# Designing a minibinder for an ApaG domain

The target is an ApaG domain from Akkermansiaceae.

Target sequence: MSTKSHSLPVYAPLEMRLVMSGVQAIRRPRPIYRTLFRISICNNGAHPVRLLGRKWTLRERNGNTRIIEASKVFNDYPTLAPGAVFSCSGCHEFDSPPVSMELRLFGNDELGTPFISSPLHFPRSCFQS

The site lies mostly on the target's strands, with contributions from nearby loops. It mixes nonpolar residues, such as Leu52, Phe106 and Ile116, with charged ones, such as Arg54, Arg66 and Glu69.

The binder is a 65-residue miniprotein with four helices.

Starting sequence: VSERARQYSPEQIERMLERMAEFFGNEPVDPRSQAREAAPAGEVVRQPDESGAEFAARVLADFLR

Co-folded model of the target and the binder:
Amino acid sequence: MSTKSHSLPVYAPLEMRLVMSGVQAIRRPRPIYRTLFRISICNNGAHPVRLLGRKWTLRERNGNTRIIEASKVFNDYPTLAPGAVFSCSGCHEFDSPPVSMELRLFGNDELGTPFISSPLHFPRSCFQS
Amino acid sequence: VSERARQYSPEQIERMLERMAEFFGNEPVDPRSQAREAAPAGEVVRQPDESGAEFAARVLADFLR
Repeated sequence: MSTKSHSLPVYAPLEMRLVMSGVQAIRRPRPIYRTLFRISICNNGAHPVRLLGRKWTLRERNGNTRIIEASKVFNDYPTLAPGAVFSCSGCHEFDSPPVSMELRLFGNDELGTPFISSPLHFPRSCFQS
Repeated sequence: VSERARQYSPEQIERMLERMAEFFGNEPVDPRSQAREAAPAGEVVRQPDESGAEFAARVLADFLR
């Protein structure tokens, strides 16, 4: 086995949607930029899945890139029954205007088979003044 | 033994660990990419010098407790 392993399986029925967002400059003399958001997560599949963690990839105008990897979704390990829709809110703070935000979730099905979500890319309009 | 720990065979737990480590990567988090967000209470947040495998192990341990 001389080649790189395959990517993690994507659970396509797990749908993330950006419900709302806004960017706000907070401080003087140097502003801190806060992106506020609400995300809905829907299991469009036929079987329950459990969410275990999340990965944020964040970029801002000054070229800084941050990766945040953490356990839990909604301060817990939720099980999403078929058709369940869950919402969460959050924020990220930046030293310059944000230019992209991407979220992936990690979880397993009821047999313990692990998966990742498709990425949620925040649309460019979220970051325009 | 927690109810979650009883739901999974040792083989399933090993597979979960392996796949989570792949998701988080096998290299420590680059300090230049350090998160600026404080960890909310009760969350396991990957540390700057922690490998993906080490982080995955902490997440699974918390999940299965």

All structures and effects on binding described here are inferred by computation, not observed. Each step makes one or two replacements in the reference, the best design so far, and is compared with it.

## Step 1: p.Met20Val

What does a shorter, branched side chain do in the binder's second helix?

Result: The variant underperforms the reference in silico and is set aside. Met20 rests against target Leu52, whereas valine meets target Phe106 instead. Methionine's reach probably suits this nonpolar patch better, and valine is also less comfortable in a helix.

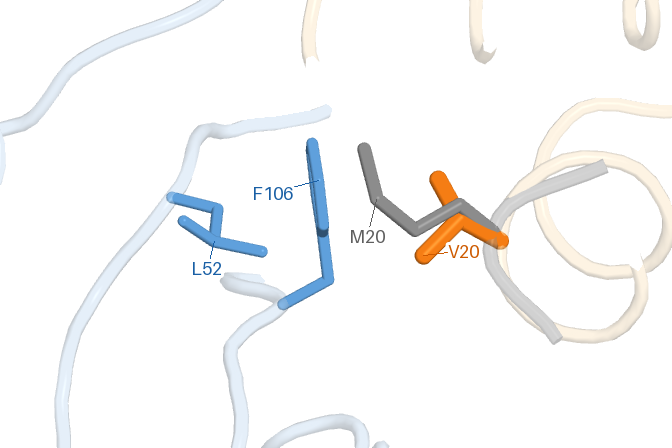
Close-up of p.Met20Val with target Leu52 and Phe106, showing the old side chain in gray, the new one in orange and target residues in blue. Throughout, dashed lines are the polar contacts of just the one model drawn; the text goes by what most predictions agree on, which may be fewer bonds.

## Step 2: p.Glu43Asp + p.Val45Ile

What follows from shortening an acid and enlarging a nonpolar residue in the loop before the binder's last helix?

Result: The pair outperforms the reference in silico and is carried forward. Asp43 preserves glutamate's salt bridge to target Arg54 and contact with Lys72, and adds a hydrogen bond to the target backbone at Asn75. Ile45 settles against target Ala70, which valine only grazed. Either replacement could account for the gain.

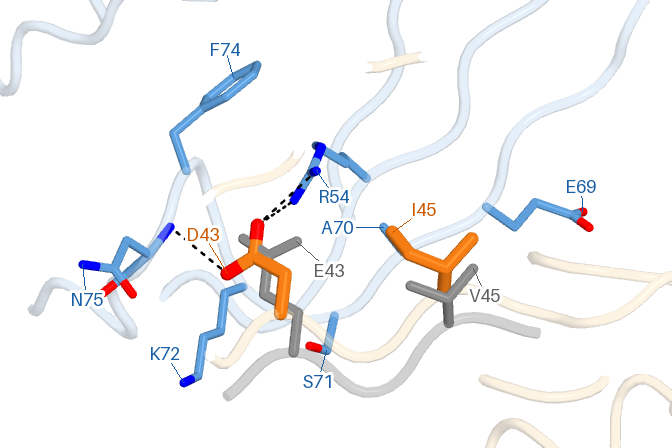
Close-up of p.Glu43Asp + p.Val45Ile with target Arg54, Ala70, Lys72 and Asn75.

## Step 3: p.Arg4Gln + p.Phe63Tyr

How does the binder fare with a charge removed from its first helix and a hydroxyl added to its last?

Result: It underperforms in silico, so the reference stands. Gln4 removes a positive charge near target Arg50 but hardly reaches that residue. Tyr63 retains phenylalanine's contacts with target Arg50, Leu52 and Tyr77 and adds a hydrogen bond to Arg50. Both changes look reasonable, and the contacts do not explain the loss.

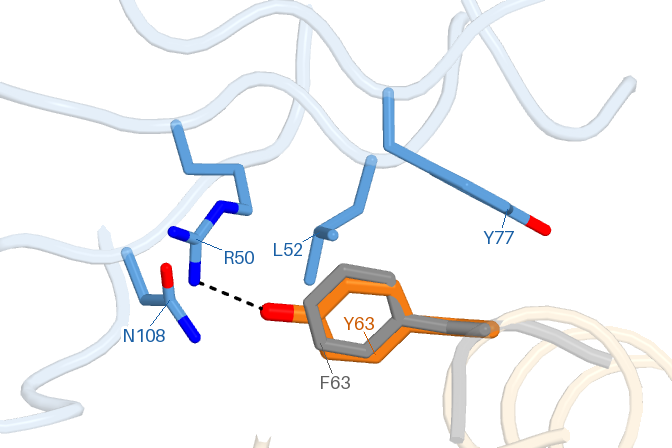
Close-up of p.Phe63Tyr with target Arg50, Leu52 and Tyr77.

## Step 4: p.Gln12Asp + p.Arg19Val

What happens when two long polar side chains in the binder's second helix give way to shorter ones?

Result: In silico, the variant is about level with the reference and is not adopted. Asp12 loses glutamine's hydrogen bond to the target backbone at Leu111. Val19 still touches target Phe106 and Pro114, trading Leu8 for Pro9. Arginine's nonpolar stem may matter more here than its charge.

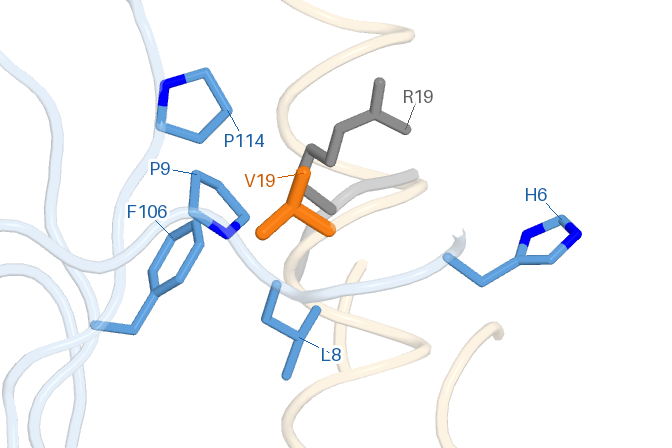
Close-up of p.Arg19Val with target Leu8, Pro9, Phe106 and Pro114.

## Step 5: p.Arg15Ala + p.Glu37Asp

What comes of trimming one side chain in the binder's second helix and another just after its third?

Result: The trimmed design underperforms in silico and is dropped. Ala15 gives up arginine's contact with target Pro114. Asp37 still meets target His92 but loses glutamate's salt bridge to Arg54 and contact with Ile68. Lost reach at either position is a plausible cause.

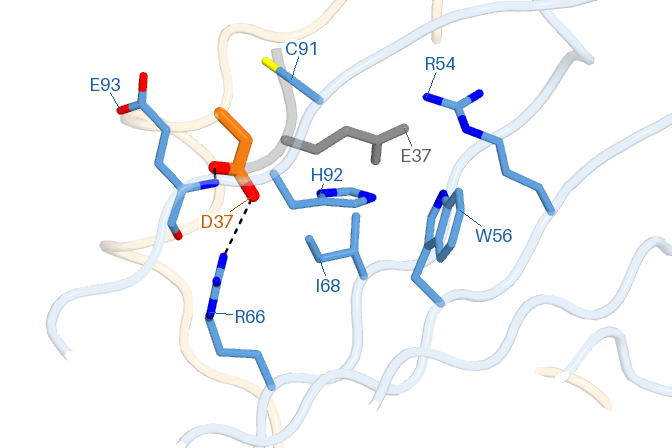
Close-up of p.Glu37Asp with target Arg54, Ile68 and His92.

## Step 6: p.Glu22Lys

How does reversing a charge in the binder's second helix play out?

Result: Lysine underperforms glutamate in silico, and Glu22 stays. Glutamate brushes target His6 and Leu8, while lysine brushes target Lys4 and His6. Like charges may repel near Lys4, but such faint contacts offer no firm explanation.

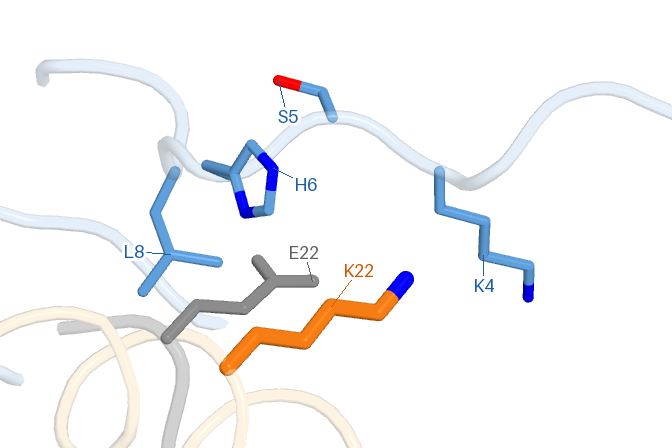
Close-up of p.Glu22Lys with target Lys4, His6 and Leu8.

## Step 7: p.Phe55Tyr

What does a hydroxyl do on this ring in the binder's last helix?

Result: The replacement underperforms in silico and is not kept. Phe55 lies against target Glu69 and Ala70. Tyrosine forms hydrogen bonds to the target backbone at Glu69 and Ser71 but leaves Ala70, and binder Asp43 loses its bond to target Asn75. Accommodating the hydroxyl may cost more than its bonds repay.

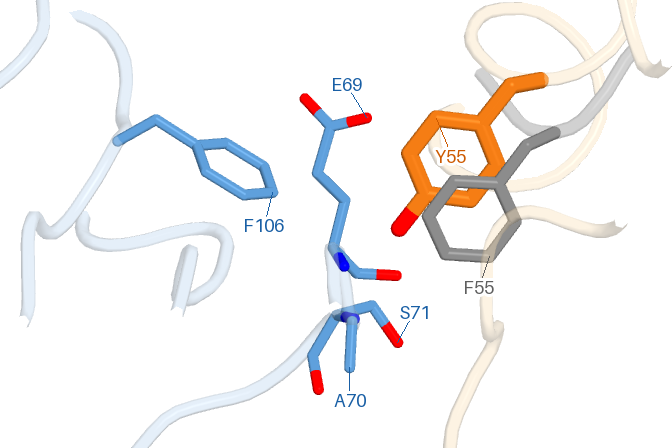
Close-up of p.Phe55Tyr with target Glu69, Ala70 and Ser71.

## Step 8: p.Met20Arg + p.Ser33Asp

What is the effect of new charges in the binder's second and third helices?

Result: This variant underperforms by a wide margin in silico, leaving the reference unchanged. Arg20 exchanges methionine's contacts with target Leu52 and Phe106 for hydrogen bonds to target Asn108 and the Gly107 backbone. Asp33 forms a salt bridge with target Arg66, which serine only skimmed. Placing a charge in the nonpolar patch is the likelier problem, though the pair cannot establish that.

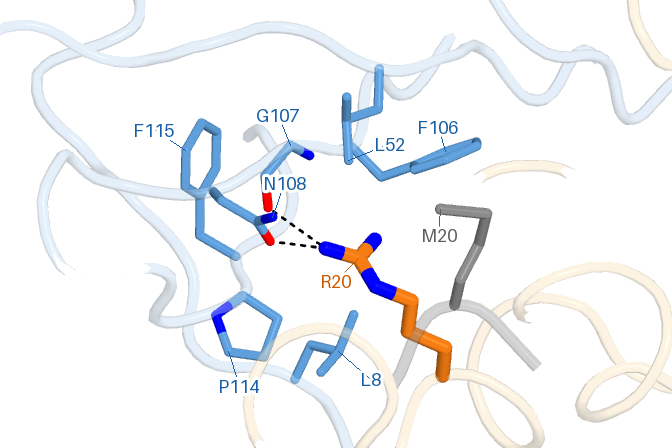
Close-up of p.Met20Arg with target Leu52, Phe106, Gly107 and Asn108.

## Step 9: p.Val44Leu

How does a slightly longer side chain fare in the binder loop running beside target Ser71?

Result: Leucine outperforms valine in silico, and this design becomes the reference. Both residues touch target Ser71 and hydrogen-bond to it through their backbone, so the local contacts do not explain the gain. Neighboring binder Asp43 now meets target Phe74, which may reflect a better-seated loop.

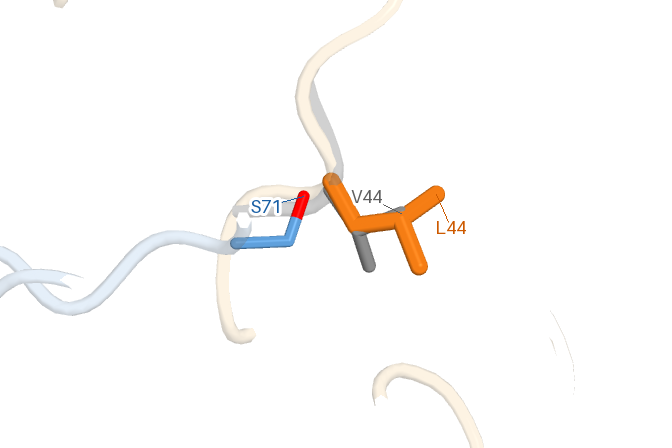
Close-up of p.Val44Leu with target Ser71.

## Step 10: p.Phe55Leu

What happens when this ring in the binder's last helix becomes an aliphatic side chain?

Result: The two designs perform about equally in silico, and Phe55 is retained. Leucine holds on to target Glu69 but not Ala70. Since tyrosine also left Ala70, that contact alone cannot explain step 7. The position seems to prefer a nonpolar side chain without requiring a ring.

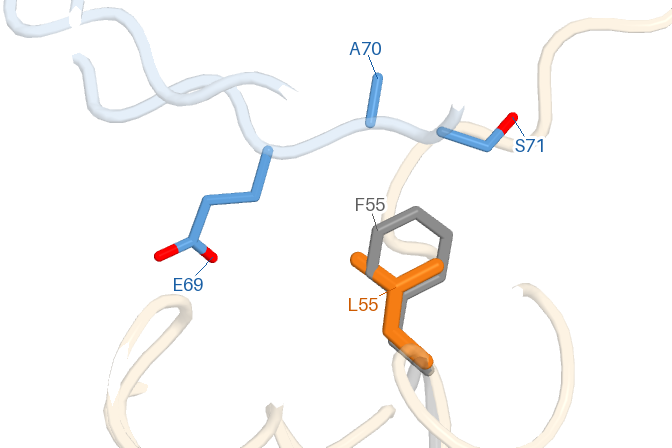
Close-up of p.Phe55Leu with target Glu69, Ala70 and Ser71.

## Step 11: p.Arg4Leu + p.Phe24Val

What do aliphatic residues do in the binder's first helix and just after its second?

Result: In silico, the pair underperforms heavily and is discarded. Leu4 lies against target Arg50, removing the like-charge pairing. Val24 keeps phenylalanine's contact with target Glu69 and adds Phe106. However, binder Arg15, Arg19 and Glu22 lose contacts, suggesting that one or both replacements unsettle the second helix.

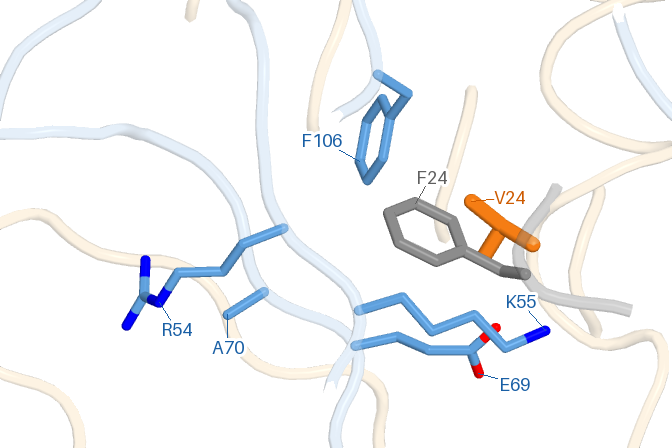
Close-up of p.Phe24Val with target Glu69 and Phe106.

## Step 12: p.Phe23Leu + p.Phe24Met

How does the design respond to replacing both adjacent rings at the end of its second helix?

Result: It underperforms severely in silico, and both rings stay. Phe23 reaches target Arg54, Lys55, Arg104, Leu105, Phe106 and Ile116, with a hydrogen bond from its backbone to Lys55. Leucine meets only target Leu8, Phe106 and Ile116, while position 24 shifts from target Glu69 to Phe106. The rings probably anchor this helix, though their separate contributions are unresolved.

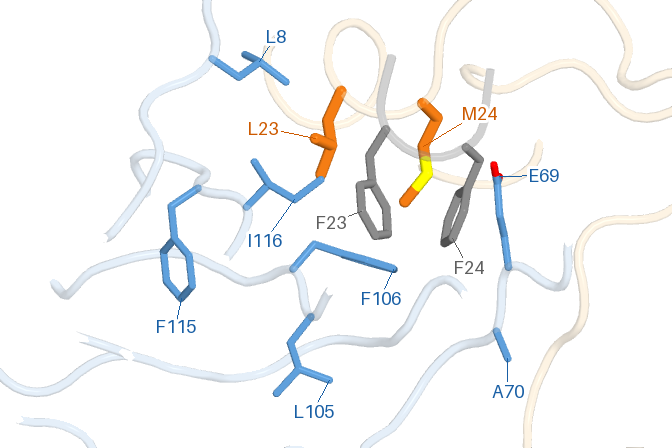
Close-up of p.Phe23Leu + p.Phe24Met with target Leu8, Glu69, Leu105, Phe106 and Ile116.

## Step 13: p.Asp43Tyr

What happens when an aromatic ring takes the place of this acid in the binder's loop?

Result: Tyrosine underperforms sharply in silico, so Asp43 remains. The ring touches target Arg54 and Lys72 but forfeits the Arg54 salt bridge, the bond to the Asn75 backbone and the Phe74 contact. This positively charged spot appears to favor a compact acid.

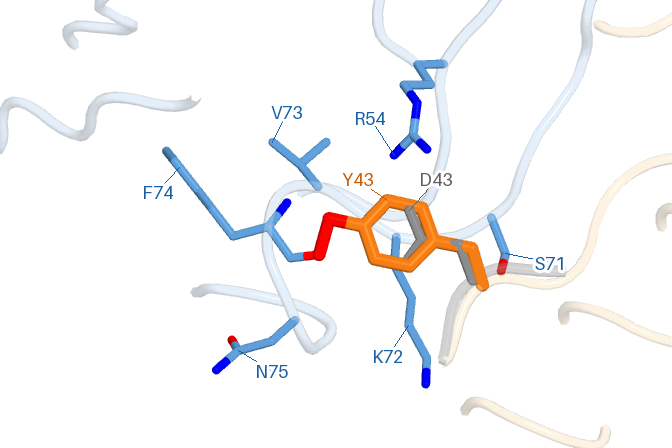
Close-up of p.Asp43Tyr with target Arg54, Lys72, Phe74 and Asn75.

## Step 14: p.Phe23Met + p.Phe63Tyr

What results from a flexible side chain in the binder's second helix together with a hydroxyl in its last?

Result: The combination underperforms in silico and goes no further. Met23 touches only target Leu8 and Phe106, lacking the ring's broad coverage. Tyr63 again adds a hydrogen bond to target Arg50. Losing the ring is a plausible cause, but Tyr63 also appears in step 3's weaker design and may contribute.

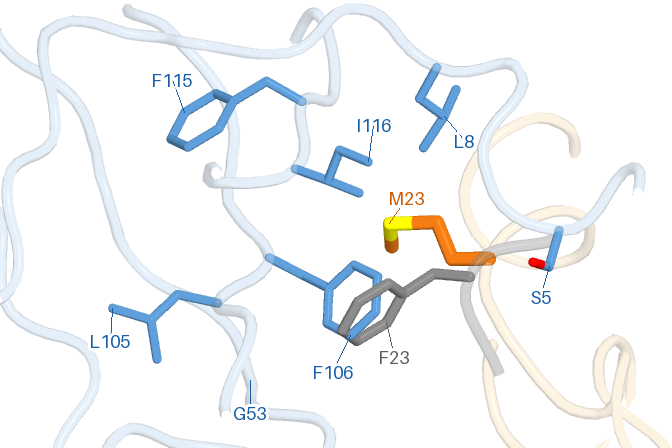
Close-up of p.Phe23Met with target Leu8, Leu105, Phe106 and Ile116.

## Step 15: p.Ser33Asp

What does this acid in the binder's third helix do on its own?

Result: Performance in silico is essentially unchanged, and Ser33 stays. Serine now touches and hydrogen-bonds to target Arg66, whereas aspartate only touches it, with no salt bridge this time. Although the reference has since changed, this tolerance points to p.Met20Arg as the main liability in step 8.

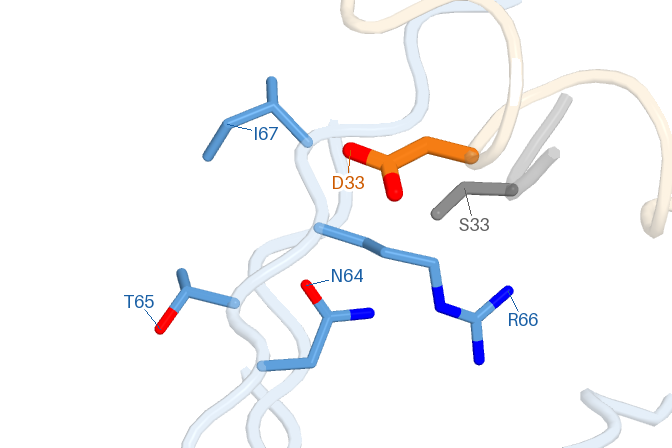
Close-up of p.Ser33Asp with target Arg66.

## Step 16: p.Tyr8Met + p.Leu44Phe

What comes of removing a ring from the binder's first loop and adding one to the loop beside target Ser71?

Result: The design underperforms greatly in silico and is rejected. Tyr8 rests on target Gly112, while methionine finds no lasting partner. Phe44 preserves leucine's contact and backbone bonds with target Ser71. The missing tyrosine or the added bulk at position 44 could be responsible.

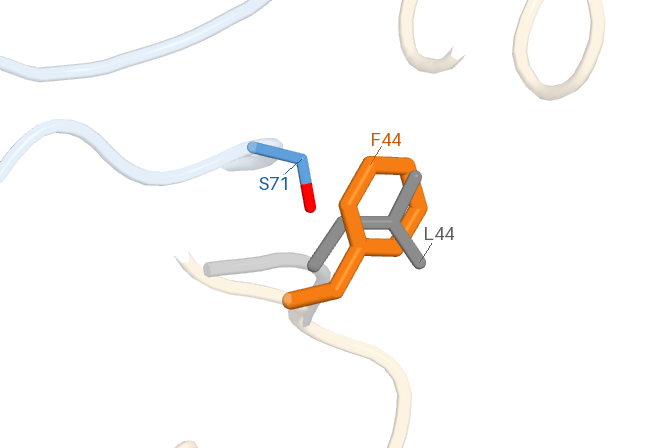
Close-up of p.Leu44Phe with target Ser71.

## Step 17: p.Glu22Lys + p.Pro40Lys

How do two lysines fare, one in the binder's second helix and one in the loop after its third?

Result: The variant roughly matches the reference in silico and is not taken forward. Lys22 meets target Leu8 just as glutamate does. Lys40 gives up proline's close contact with target Phe74 and Asn75, while binder Glu27 gains a salt bridge to target Lys55. Gains may offset losses, and the penalty in step 6 may depend on context.

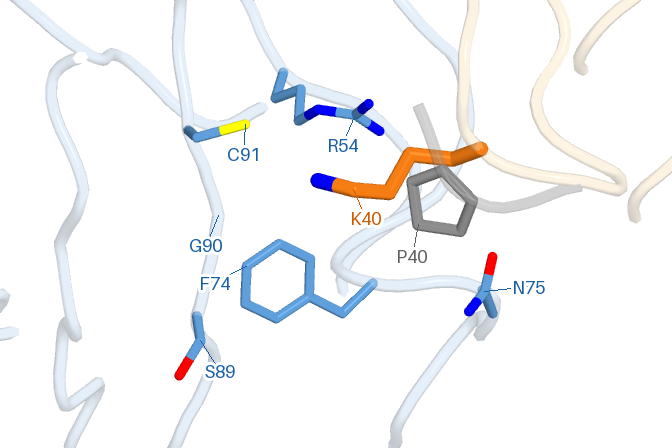
Close-up of p.Pro40Lys with target Phe74, Asn75, Ser89 and Cys91.

## Step 18: p.Phe24Asp + p.Gln34Ser

What follows from an acid just after the binder's second helix and a smaller residue in its third?

Result: The pair underperforms drastically in silico and is abandoned. Its placement on the target is too uncertain to describe new contacts. In the reference, Gln34 has no consistent target partner, while Phe24 lies against target Glu69. Replacing that ring with an acid beside another acid is the more probable cause.

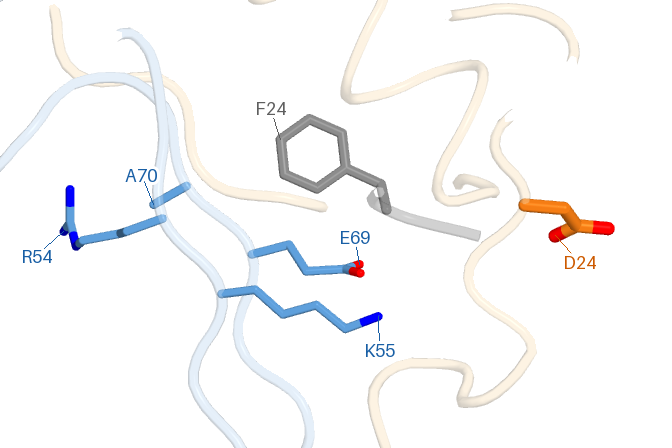
Close-up of p.Phe24Asp, overlaid on the reference's pose, with target Arg54, Lys55, Glu69 and Ala70.

## Step 19: p.Val29Ile + p.Glu37Tyr

What do larger side chains do in the loops flanking the binder's third helix?

Result: Together they outperform the reference in silico, and both are kept. Ile29 sits against target Ile67, which valine scarcely reached. Tyr37 maintains the contacts with target Ile68 and His92 and hydrogen-bonds to Arg54, with which Glu37 no longer forms a salt bridge in this reference. Fuller coverage of the strands may explain the gain, but neither replacement is tested alone.

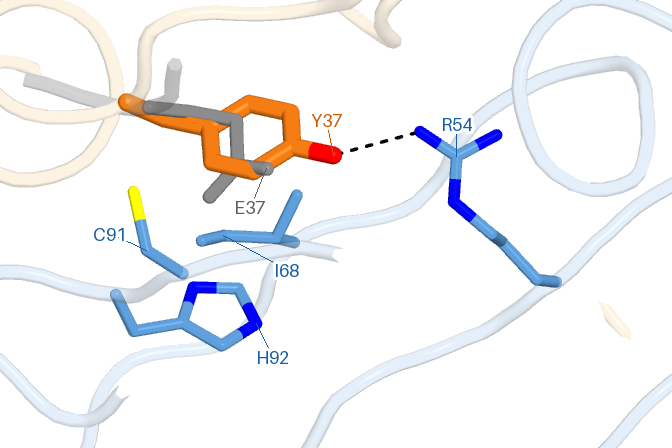
Close-up of p.Glu37Tyr with target Arg54, Ile68 and His92.

## The final design

The best design comes from step 19 and carries p.Val29Ile + p.Glu37Tyr + p.Glu43Asp + p.Val44Leu + p.Val45Ile, all in loops. It far outperforms the starting design in silico, and its interface is predicted with confidence.

Final sequence: VSERARQYSPEQIERMLERMAEFFGNEPIDPRSQARYAAPAGDLIRQPDESGAEFAARVLADFLR

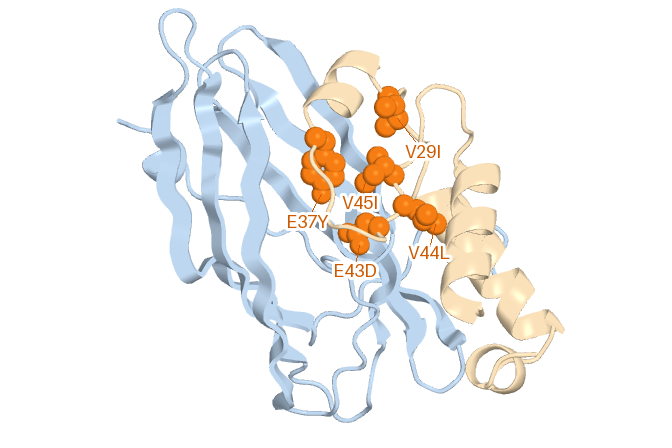
The whole final complex, with the target in pale blue, the binder in pale orange and side chains that differ from the start as orange spheres.

## What does this target want from a binder?

The predictions favor a nonpolar anchor in and just after the binder's second helix. Met20 covers target Leu52 and Phe106, Phe23 spans the strands from Arg54 to Ile116, and Phe24 lies against Glu69. Every variant that alters these binder positions does worse, although most also carry a second replacement.

Along the target stretch from Glu69 to Asn75, they favor a binder loop held by backbone hydrogen bonds from Leu44 and Arg46, with Asp43 facing target Arg54. Leucine is preferred to valine at binder position 44. Ile45, Ile29 and Tyr37, each introduced as part of a pair, supply nonpolar contact, and the tyrosine also bonds to target Arg54. Binder position 55 accepts phenylalanine or leucine, and position 33 accepts serine or aspartate.

The predictions argue against a short or charged residue at binder position 20, losing the rings at 23 and 24, and tyrosine at 43 or 55. They also give little reason to add a hydrogen bond for its own sake, since several variants gain one and still do worse.